# Nanobody substitutions against ribosomal protein mL49

The target was large ribosomal subunit protein mL49 from Agaricomycetes.

Target sequence: MRPRGLLKNARALTTSSVAASSSAPLQLAYDVPRNSNGSLPVYTDIRNGGTRHLTLIRNVEGNATRLADDIQQTLFPADSSEAARLKIRVHQNRHLILSGGRWKHSVVEWLSTKGF

Starting nanobody, numbered sequentially along the chain: QVQLVESGGGSVQAGGSLRLSCAASGQTSGIHQYGWFRQAPGKEREGVAALKARDGRTYYADSVKGRFTVSLDNAKNTVYLQMNSLKPEDTALYYCAASEIYGPITIDESDYDYWGQGTQVTVSA

Co-folded model of the target and the binder:
């Protein structure tokens, strides 16, 4: 009786795109749909006159808190200085706000390795 | 929204003990850390102890390590601060705080989203 996980975007091309392995990452509790330009929805937001950098992941579908937990645990090695600085806030169960460093490149790479 | 209400403050002689409670209500499922902070008269507020809600890991400021213990009762959504071997320097207004941030355990108050009104602890010589 498990609730159905979010099957990522397979509905748009149900017969052929479902057969493609890239359309179905591991059964994750979340999905990170690409934006209208076809890019991962990962943005840099610079505040406080250039001294505060935020990395944003927008429009997460499904369990955004699980995405935040997975990123916090696996984006960097646990004993790294990056892991010690990484902070993630979940907003409205749809957006992640990452602080403590400049994380855009790492986040894009991480999402790509998960099949997004 | 999360509301935090502290209780258990009071006056005690040096060497005594007090147990503070912090009842959390509202949307508490999004809380990943709880912290205790204190502010003595004329001083800046400082972090005292913190606890990760999911795994129970704790952190203590050096000034209280070995004397204070933070704990969480998930069934009651209540955070406790057991304060033993109290000293006059522990006199302060004590605040409970809660954070929605996924990250390392922290006593940086800027990482805390919700705050109680505080409960006074007075330790006489």
């Amino acid at each position: 009786m498990r609730p159905r996980g979010l099957l990522k975007n397979a509905r748009a091309l149900t017969t052929s795109s479902v057969a493609a392995s890239s359309s179905a990452p591991l059964q994750l509790a979340y999905d990170v749909p690409r934006n209208s330009n076809g890019s991962l929805p990962v943005y840099t937001d610079i505040r406080n006159g250039g001294t505060r950098h935020l990395t944003l992941i927008r429009n997460v579908e499904g369990n955004a808190t699980r995405l935040a937990d997975d990123i916090q645990q696996t984006l960097f090695p646990a004993d790294s200085s990056e892991a010690a600085r990484l902070k993630i806030r979940v907003h409205q169960n749809r957006h992640l706000i990452l602080s403590g460093g400049r994380w855009k490149h790492s986040v894009v790479e991480w999402l790509s390795t998960k099949g997004f | 929204q999360v509301q935090l209400v502290e209780s258990g403050g009071g006056s005690v002689q040096a060497g005594g003990s007090l147990r503070l409670s912090c009842a959390a209500s509202g949307q508490t499922s999004g809380i990943h850390q709880y912290g205790w902070f204190r502010q003595a008269p004329g001083k800046e507020r400082e972090g005292v102890a913190a606890l990760k809600a999911r795994d129970g890991r704790t952190y203590y400021a050096d000034s209280v390590k070995g004397r204070f213990t933070v704990s969480l009762d998930n069934a009651k959504n209540t955070v406790y601060l057991q304060m033993n071997s109290l000293k006059p320097e522990d006199t302060a207004l004590y605040y409970c705080a809660a954070s929605e941030i996924y990250g390392p355990i922290t006593i940086d108050e800027s990482d805390y989203d919700y705050w109680g009104q505080g409960t006074q602890v007075t330790v006489s010589a």

All structures and binding outcomes here were computed, and none was measured.

## Trial 1: E100L

E100L in CDR3 left predicted binding essentially unchanged, so the starting design remained the reference, the best design so far. The binder's Glu100 only grazed target Ile88 and Arg89, and leucine grazed Ile88 alone, suggesting that little depended on this charge.

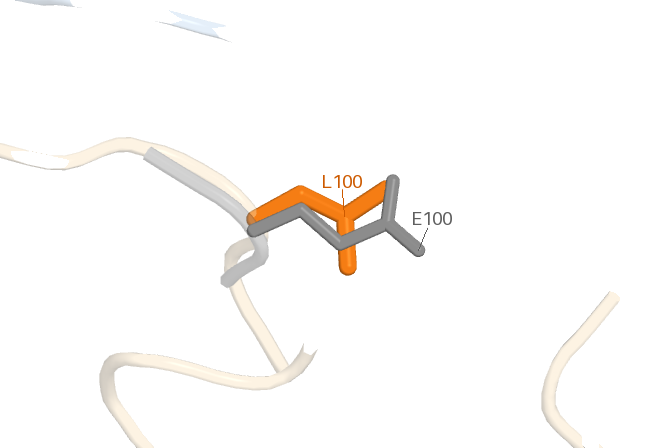
E100L, with the old side chain gray and the new one orange; target residues, blue in other close-ups, are too distant to be drawn. Throughout, dashed lines are the polar contacts of just the one model drawn; only those that persist from model to model count as bonds in the text.

## Trial 2: P104A

P104A in CDR3 was predicted to boost binding greatly and became the reference. Both proline and alanine rested against Ala84 in a target helix, while binder Tyr102 lost its hydrogen bond to the backbone of target Thr65. These contacts did not explain the gain, though removing proline's ring may have let the loop settle more comfortably.

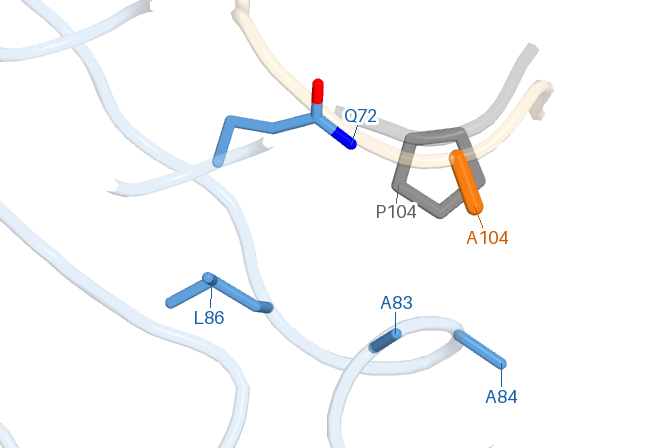
P104A with target Gln72, Ala83, Ala84 and Leu86.

## Trial 3: A104S

A104S gave a far poorer predicted binder and was discarded. Serine kept the contact with target Ala84 and even added a hydrogen bond to the backbone of Ala83. Possibly that bond did not repay the cost of stripping water from a hydroxyl beside a nonpolar surface.

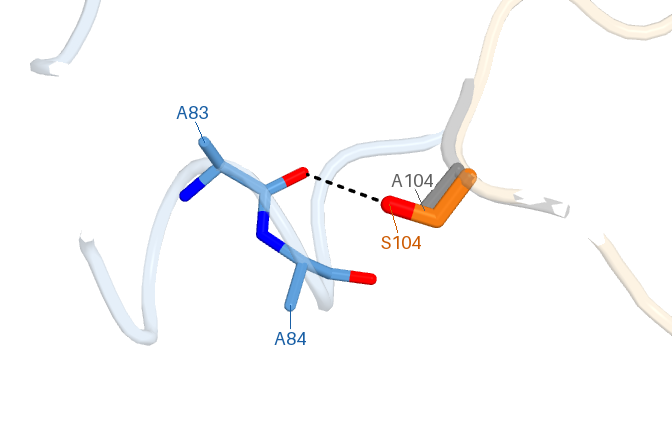
A104S with target Ala83 and Ala84.

## Trial 4: D111Q

D111Q in CDR3 was predicted to diminish binding sharply and was dropped. The binder's Asp111 had lain against Lys87 on a target strand, forming a salt bridge. With neutral, longer glutamine, the nanobody could not be placed reliably, which suggested that the charge pair helped anchor it.

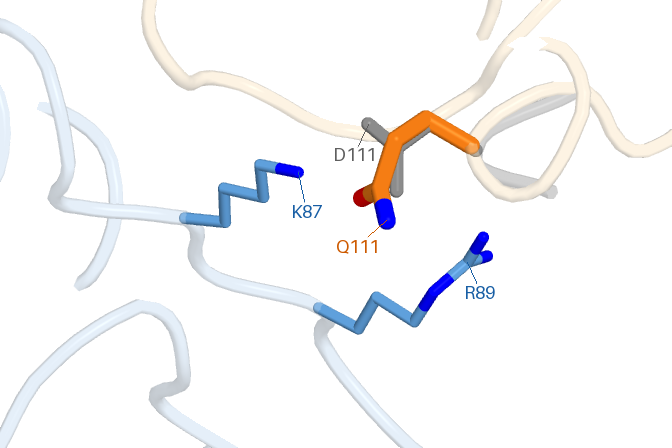
D111Q laid onto the reference pose, with target Lys87 and Arg89.

## Trial 5: D113R

D113R in CDR3 made a poorer predicted binder, and the reference stood. A salt bridge to target Arg89 gave way to two positive charges close together, a likely source of repulsion. Binder Tyr102 regained its hydrogen bond to target Thr65, evidently without making up the loss.

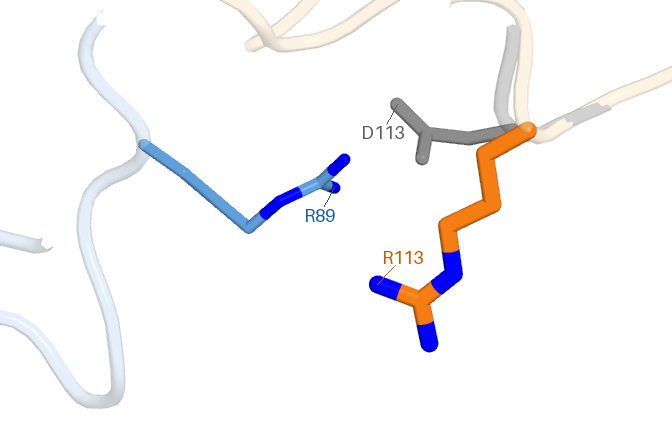
D113R with target Arg89.

## Trial 6: E100V

E100V was predicted to boost binding and was carried forward. Glutamate had brushed target Ile88; valine brushed Ile88 and Arg89, and binder Tyr102 recovered its hydrogen bond to the backbone of target Thr65. That bond had not tracked earlier outcomes, so the contacts offered no firm explanation.

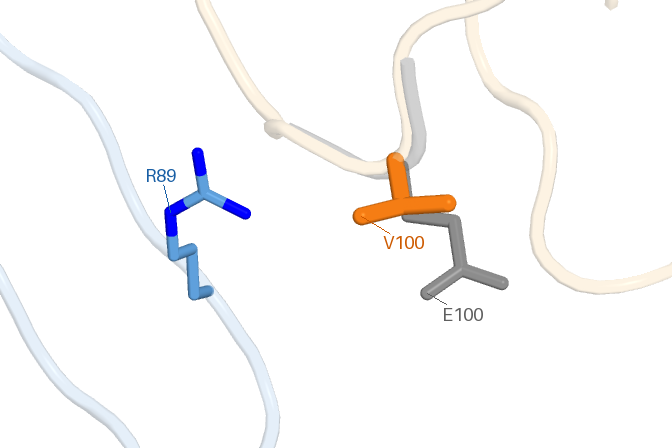
E100V with target Arg89.

## Trial 7: V100L

With V100L, predicted binding held about level, and the reference kept valine. Leucine retained a faint contact with target Ile88 and lost the one with Arg89. At the edge of the interface, the two aliphatic side chains appeared interchangeable.

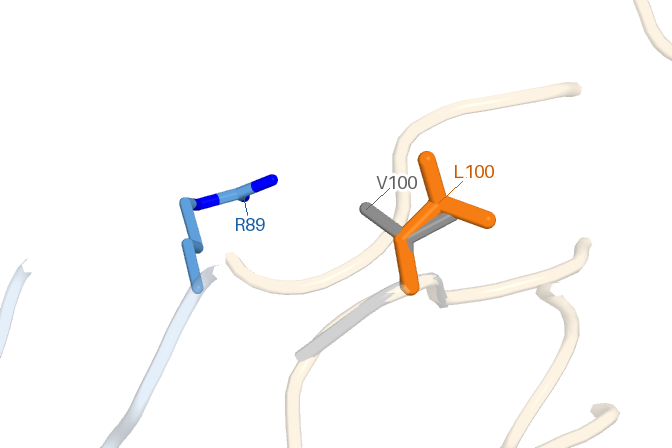
V100L with target Arg89.

## Trial 8: D111G

D111G yielded a much poorer predicted binder and was set aside. Glycine removed the side chain that had paired with target Lys87, and no dependable binding orientation emerged. Since both a longer and a smaller neutral residue had fared badly, the missing charge was the likeliest common cause.

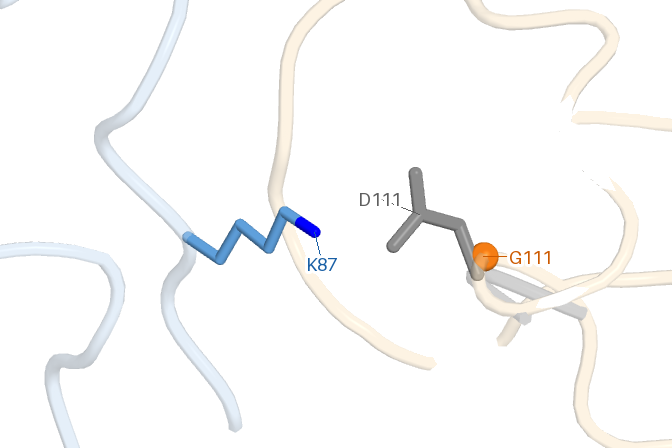
D111G laid onto the reference pose, with target Lys87.

## Trial 9: H32Y/K52R/V100L

H32Y/K52R/V100L produced a better predicted binder, which became the reference. In CDR1, His32 had made no lasting target contact, whereas the longer Tyr32 lay against Gln72 on a target helix and hydrogen-bonded to it. Position 52 in CDR2 had no stable contact as either lysine or arginine, and Leu100 only skimmed target Ile88.

Elsewhere, binder Arg54 gained a hydrogen bond to Gln72 and contact with neighboring Gln73, while Tyr102 lost its bond to Thr65. A closer fit along this helix was a plausible explanation. V100L alone had been neutral, but the effects of H32Y and K52R were not separated.

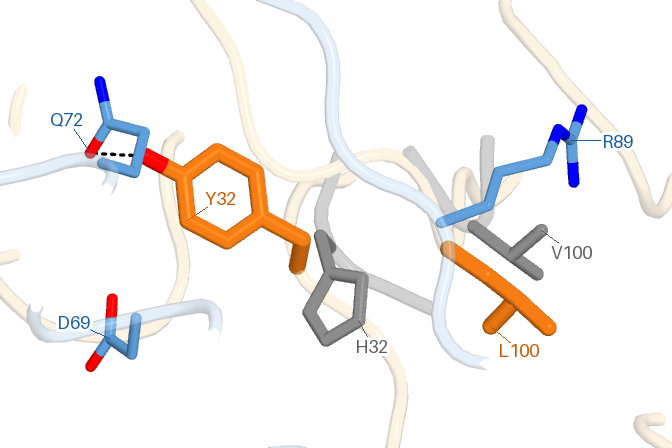
H32Y and V100L with target Asp69, Gln72 and Arg89.

## Trial 10: R54Q/Y102I/A104I

R54Q/Y102I/A104I was predicted to diminish binding and was not kept. In CDR2, Arg54 had formed a salt bridge with target Asp69 and a hydrogen bond with Gln72; glutamine lost both and merely grazed Asp69 and Gln73. Ile102 preserved tyrosine's contacts with target Ala68, Gln72 and Ile88, including the backbone-to-backbone hydrogen bond with Ile88, but lost Asp69.

Ile104 pressed on target Ala84, which alanine had only brushed in the reference, and binder Tyr32 lost its hydrogen bond to Gln72. The loss of polar contacts along the helix may have outweighed the added packing, though no substitution was isolated.

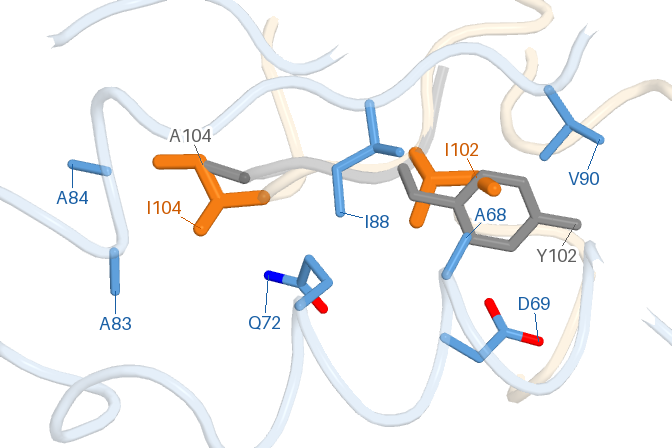
Y102I and A104I with target Ala68, Asp69, Gln72, Ala83, Ala84, Ile88 and Val90.

## Trial 11: G30S/L100T/D111A

G30S/L100T/D111A was a far poorer predicted binder and was discarded. Its placement on the target was uncertain. Gly30 in CDR1 had made no persistent contact and Leu100 very little, so earlier trials pointed to the loss of Asp111's salt bridge with target Lys87, without clearing the other two changes.

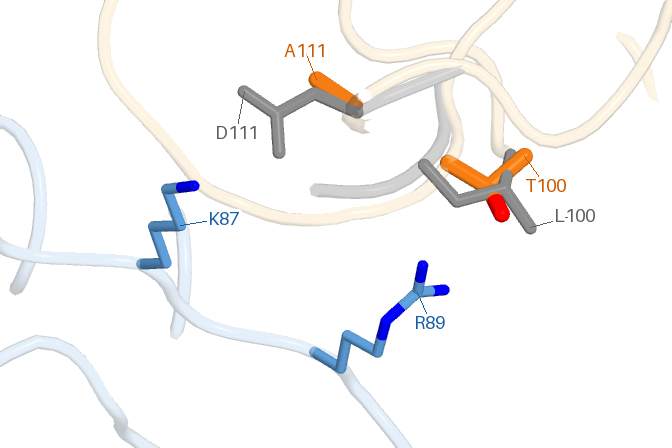
D111A and L100T laid onto the reference pose, with target Lys87 and Arg89.

## Trial 12: R54M/L100Y/A104S

R54M/L100Y/A104S was predicted to diminish binding severely, leaving the reference in place. No reliable complex emerged. Methionine could not reproduce Arg54's salt bridge to target Asp69, tyrosine added bulk at the periphery, and Ser104 had already been unfavorable in an earlier background. Any of them could have contributed.

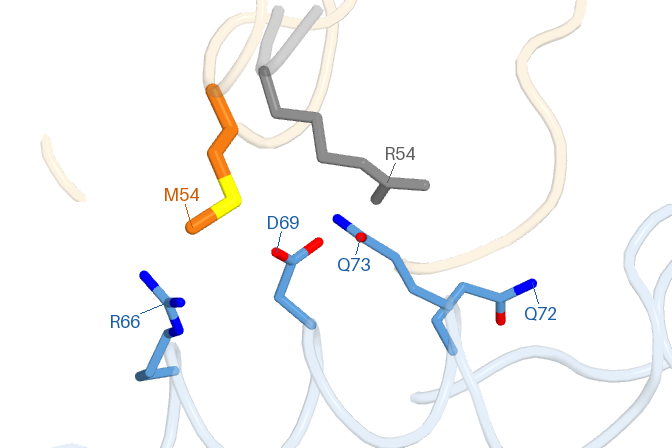
R54M with target Arg66, Asp69, Gln72 and Gln73.

## Trial 13: Y32F/I101L/G103E

Y32F/I101L/G103E gave a much poorer predicted binder and was dropped. Phenylalanine lacked Tyr32's hydroxyl, a natural partner for target Gln72. Leucine reshaped the side chain that had rested on target Lys87 and Arg89, and glutamate added bulk and charge where Gly103 had skimmed Gln72 and Leu86. The variant could not be positioned with confidence, and the cause remained unresolved.

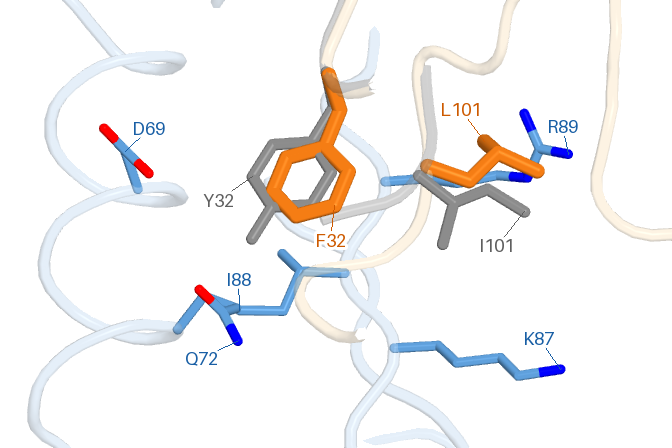
I101L and Y32F laid onto the reference pose, with target Asp69, Gln72, Lys87, Ile88 and Arg89.

## Trial 14: R52K/L100D/A104G

R52K/L100D/A104G was predicted to diminish binding greatly and was not retained. The nanobody's orientation became uncertain, although the replaced residues had touched the target lightly or not consistently. Their contacts therefore explained little; a charge at 100 or extra flexibility at 104 might have disturbed CDR3.

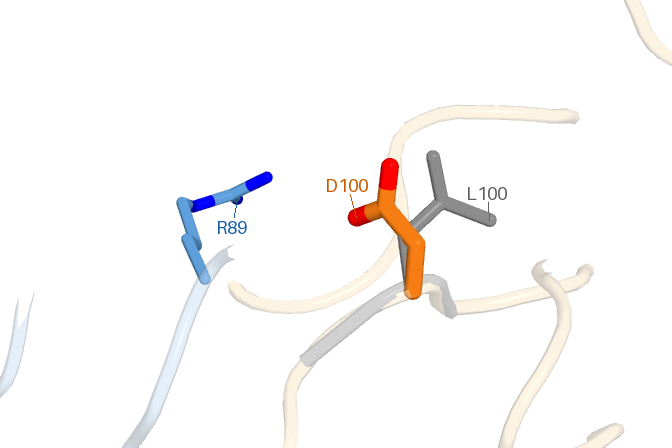
L100D laid onto the reference pose, with target Arg89.

## Trial 15: D113Y

D113Y made a far poorer predicted binder, and aspartate stayed. The salt bridge to target Arg89 disappeared, and tyrosine found no lasting contact in exchange. Together with D113R, this suggested that the position needed a negative charge.

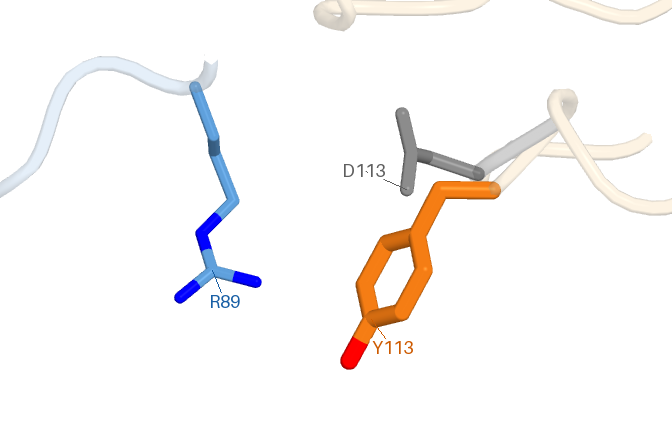
D113Y with target Arg89.

## Trial 16: G103P

G103P in CDR3 was predicted to diminish binding steeply and was set aside. Glycine had only light contact with target Gln72 and Leu86, yet proline left no well-defined complex. Its ring restricts the backbone and may have prevented a loop shape needed to position the adjacent Tyr102.

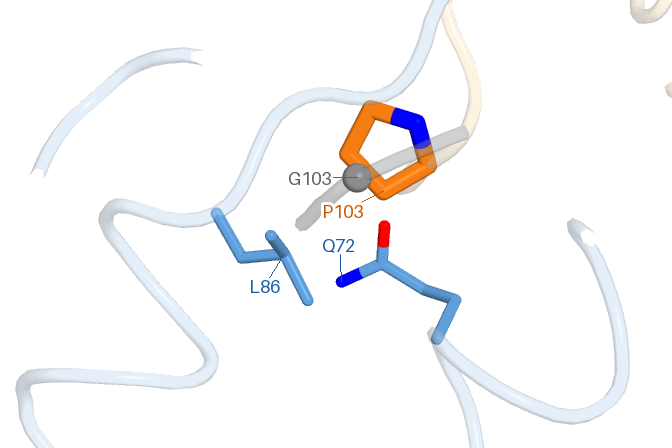
G103P with target Gln72 and Leu86.

## Trial 17: L100W/Y102D/D113Y

L100W/Y102D/D113Y was a much poorer predicted binder and was discarded. Tryptophan enlarged a peripheral residue, while aspartate replaced Tyr102's broad packing surface with a negative charge near target Asp69. The variant had no trustworthy placement. D113Y, which removed the salt bridge to target Arg89, had caused a large predicted loss alone, so the other two could not be judged.

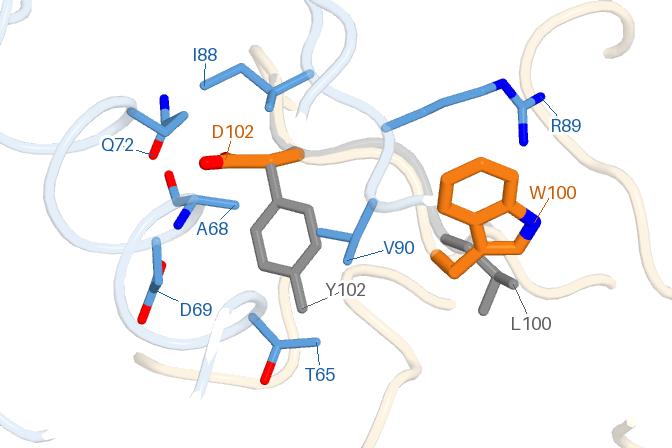
Y102D and L100W laid onto the reference pose, with target Thr65, Ala68, Asp69, Gln72, Ile88, Arg89 and Val90.

## Trial 18: D111A

D111A was predicted to diminish binding drastically, and the reference stood. Alanine could not form the salt bridge to target Lys87, and the binding orientation was again unresolved. This substitution alone was thus enough to account for the outcome of trial 11.

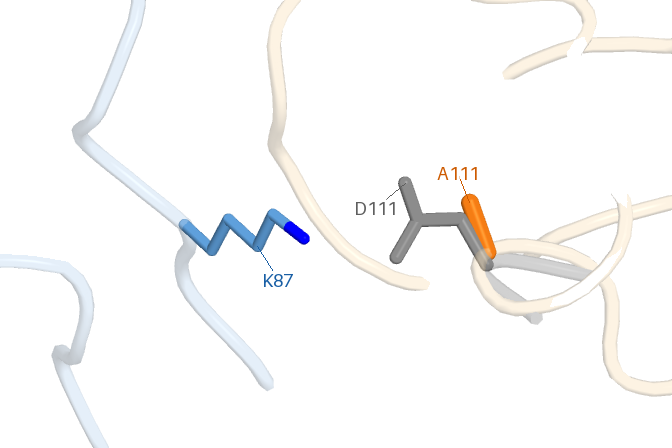
D111A laid onto the reference pose, with target Lys87.

## The best design and what the target favored

The best design came from trial 9 and carried H32Y/K52R/E100L/P104A relative to the start. It was a far better predicted binder than the starting nanobody, with a confidently modelled interface.

Final sequence: QVQLVESGGGSVQAGGSLRLSCAASGQTSGIYQYGWFRQAPGKEREGVAALRARDGRTYYADSVKGRFTVSLDNAKNTVYLQMNSLKPEDTALYYCAASLIYGAITIDESDYDYWGQGTQVTVSA

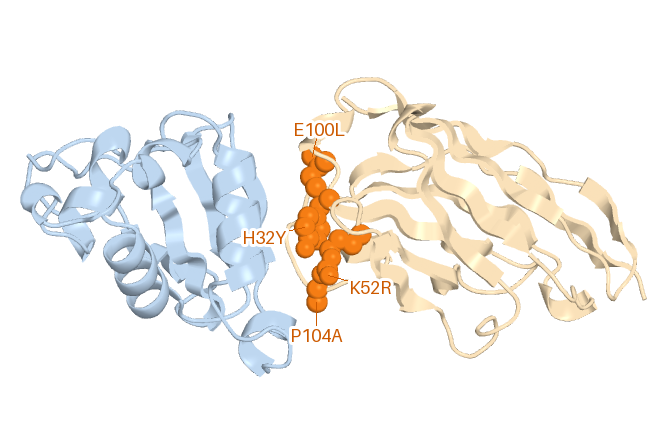
The final complex, with the target pale blue, the binder pale orange and side chains that differ from the start as orange spheres.

The predictions most clearly favored acidic side chains at binder positions 111 and 113, opposite Lys87 and Arg89 on the target strand. Binder Ile101 lay against those same two residues, while Tyr102 paired with the backbone of target Ile88 and reached across to Ala68, Asp69 and Gln72. On that helix, the favored design offered a positive charge, Arg54, to Asp69 and hydrogen bonds from Tyr32 and Arg54 to Gln72. Positions 32, 54, 101 and 102 were changed only in combinations, so their individual requirements were less certain.

Within CDR3, the predictions favored glycine at 103 and a small nonpolar alanine at 104, and accepted either valine or leucine at 100. They argued against removing either acidic anchor, placing proline at 103 or 104, and using serine at 104 even for an extra hydrogen bond.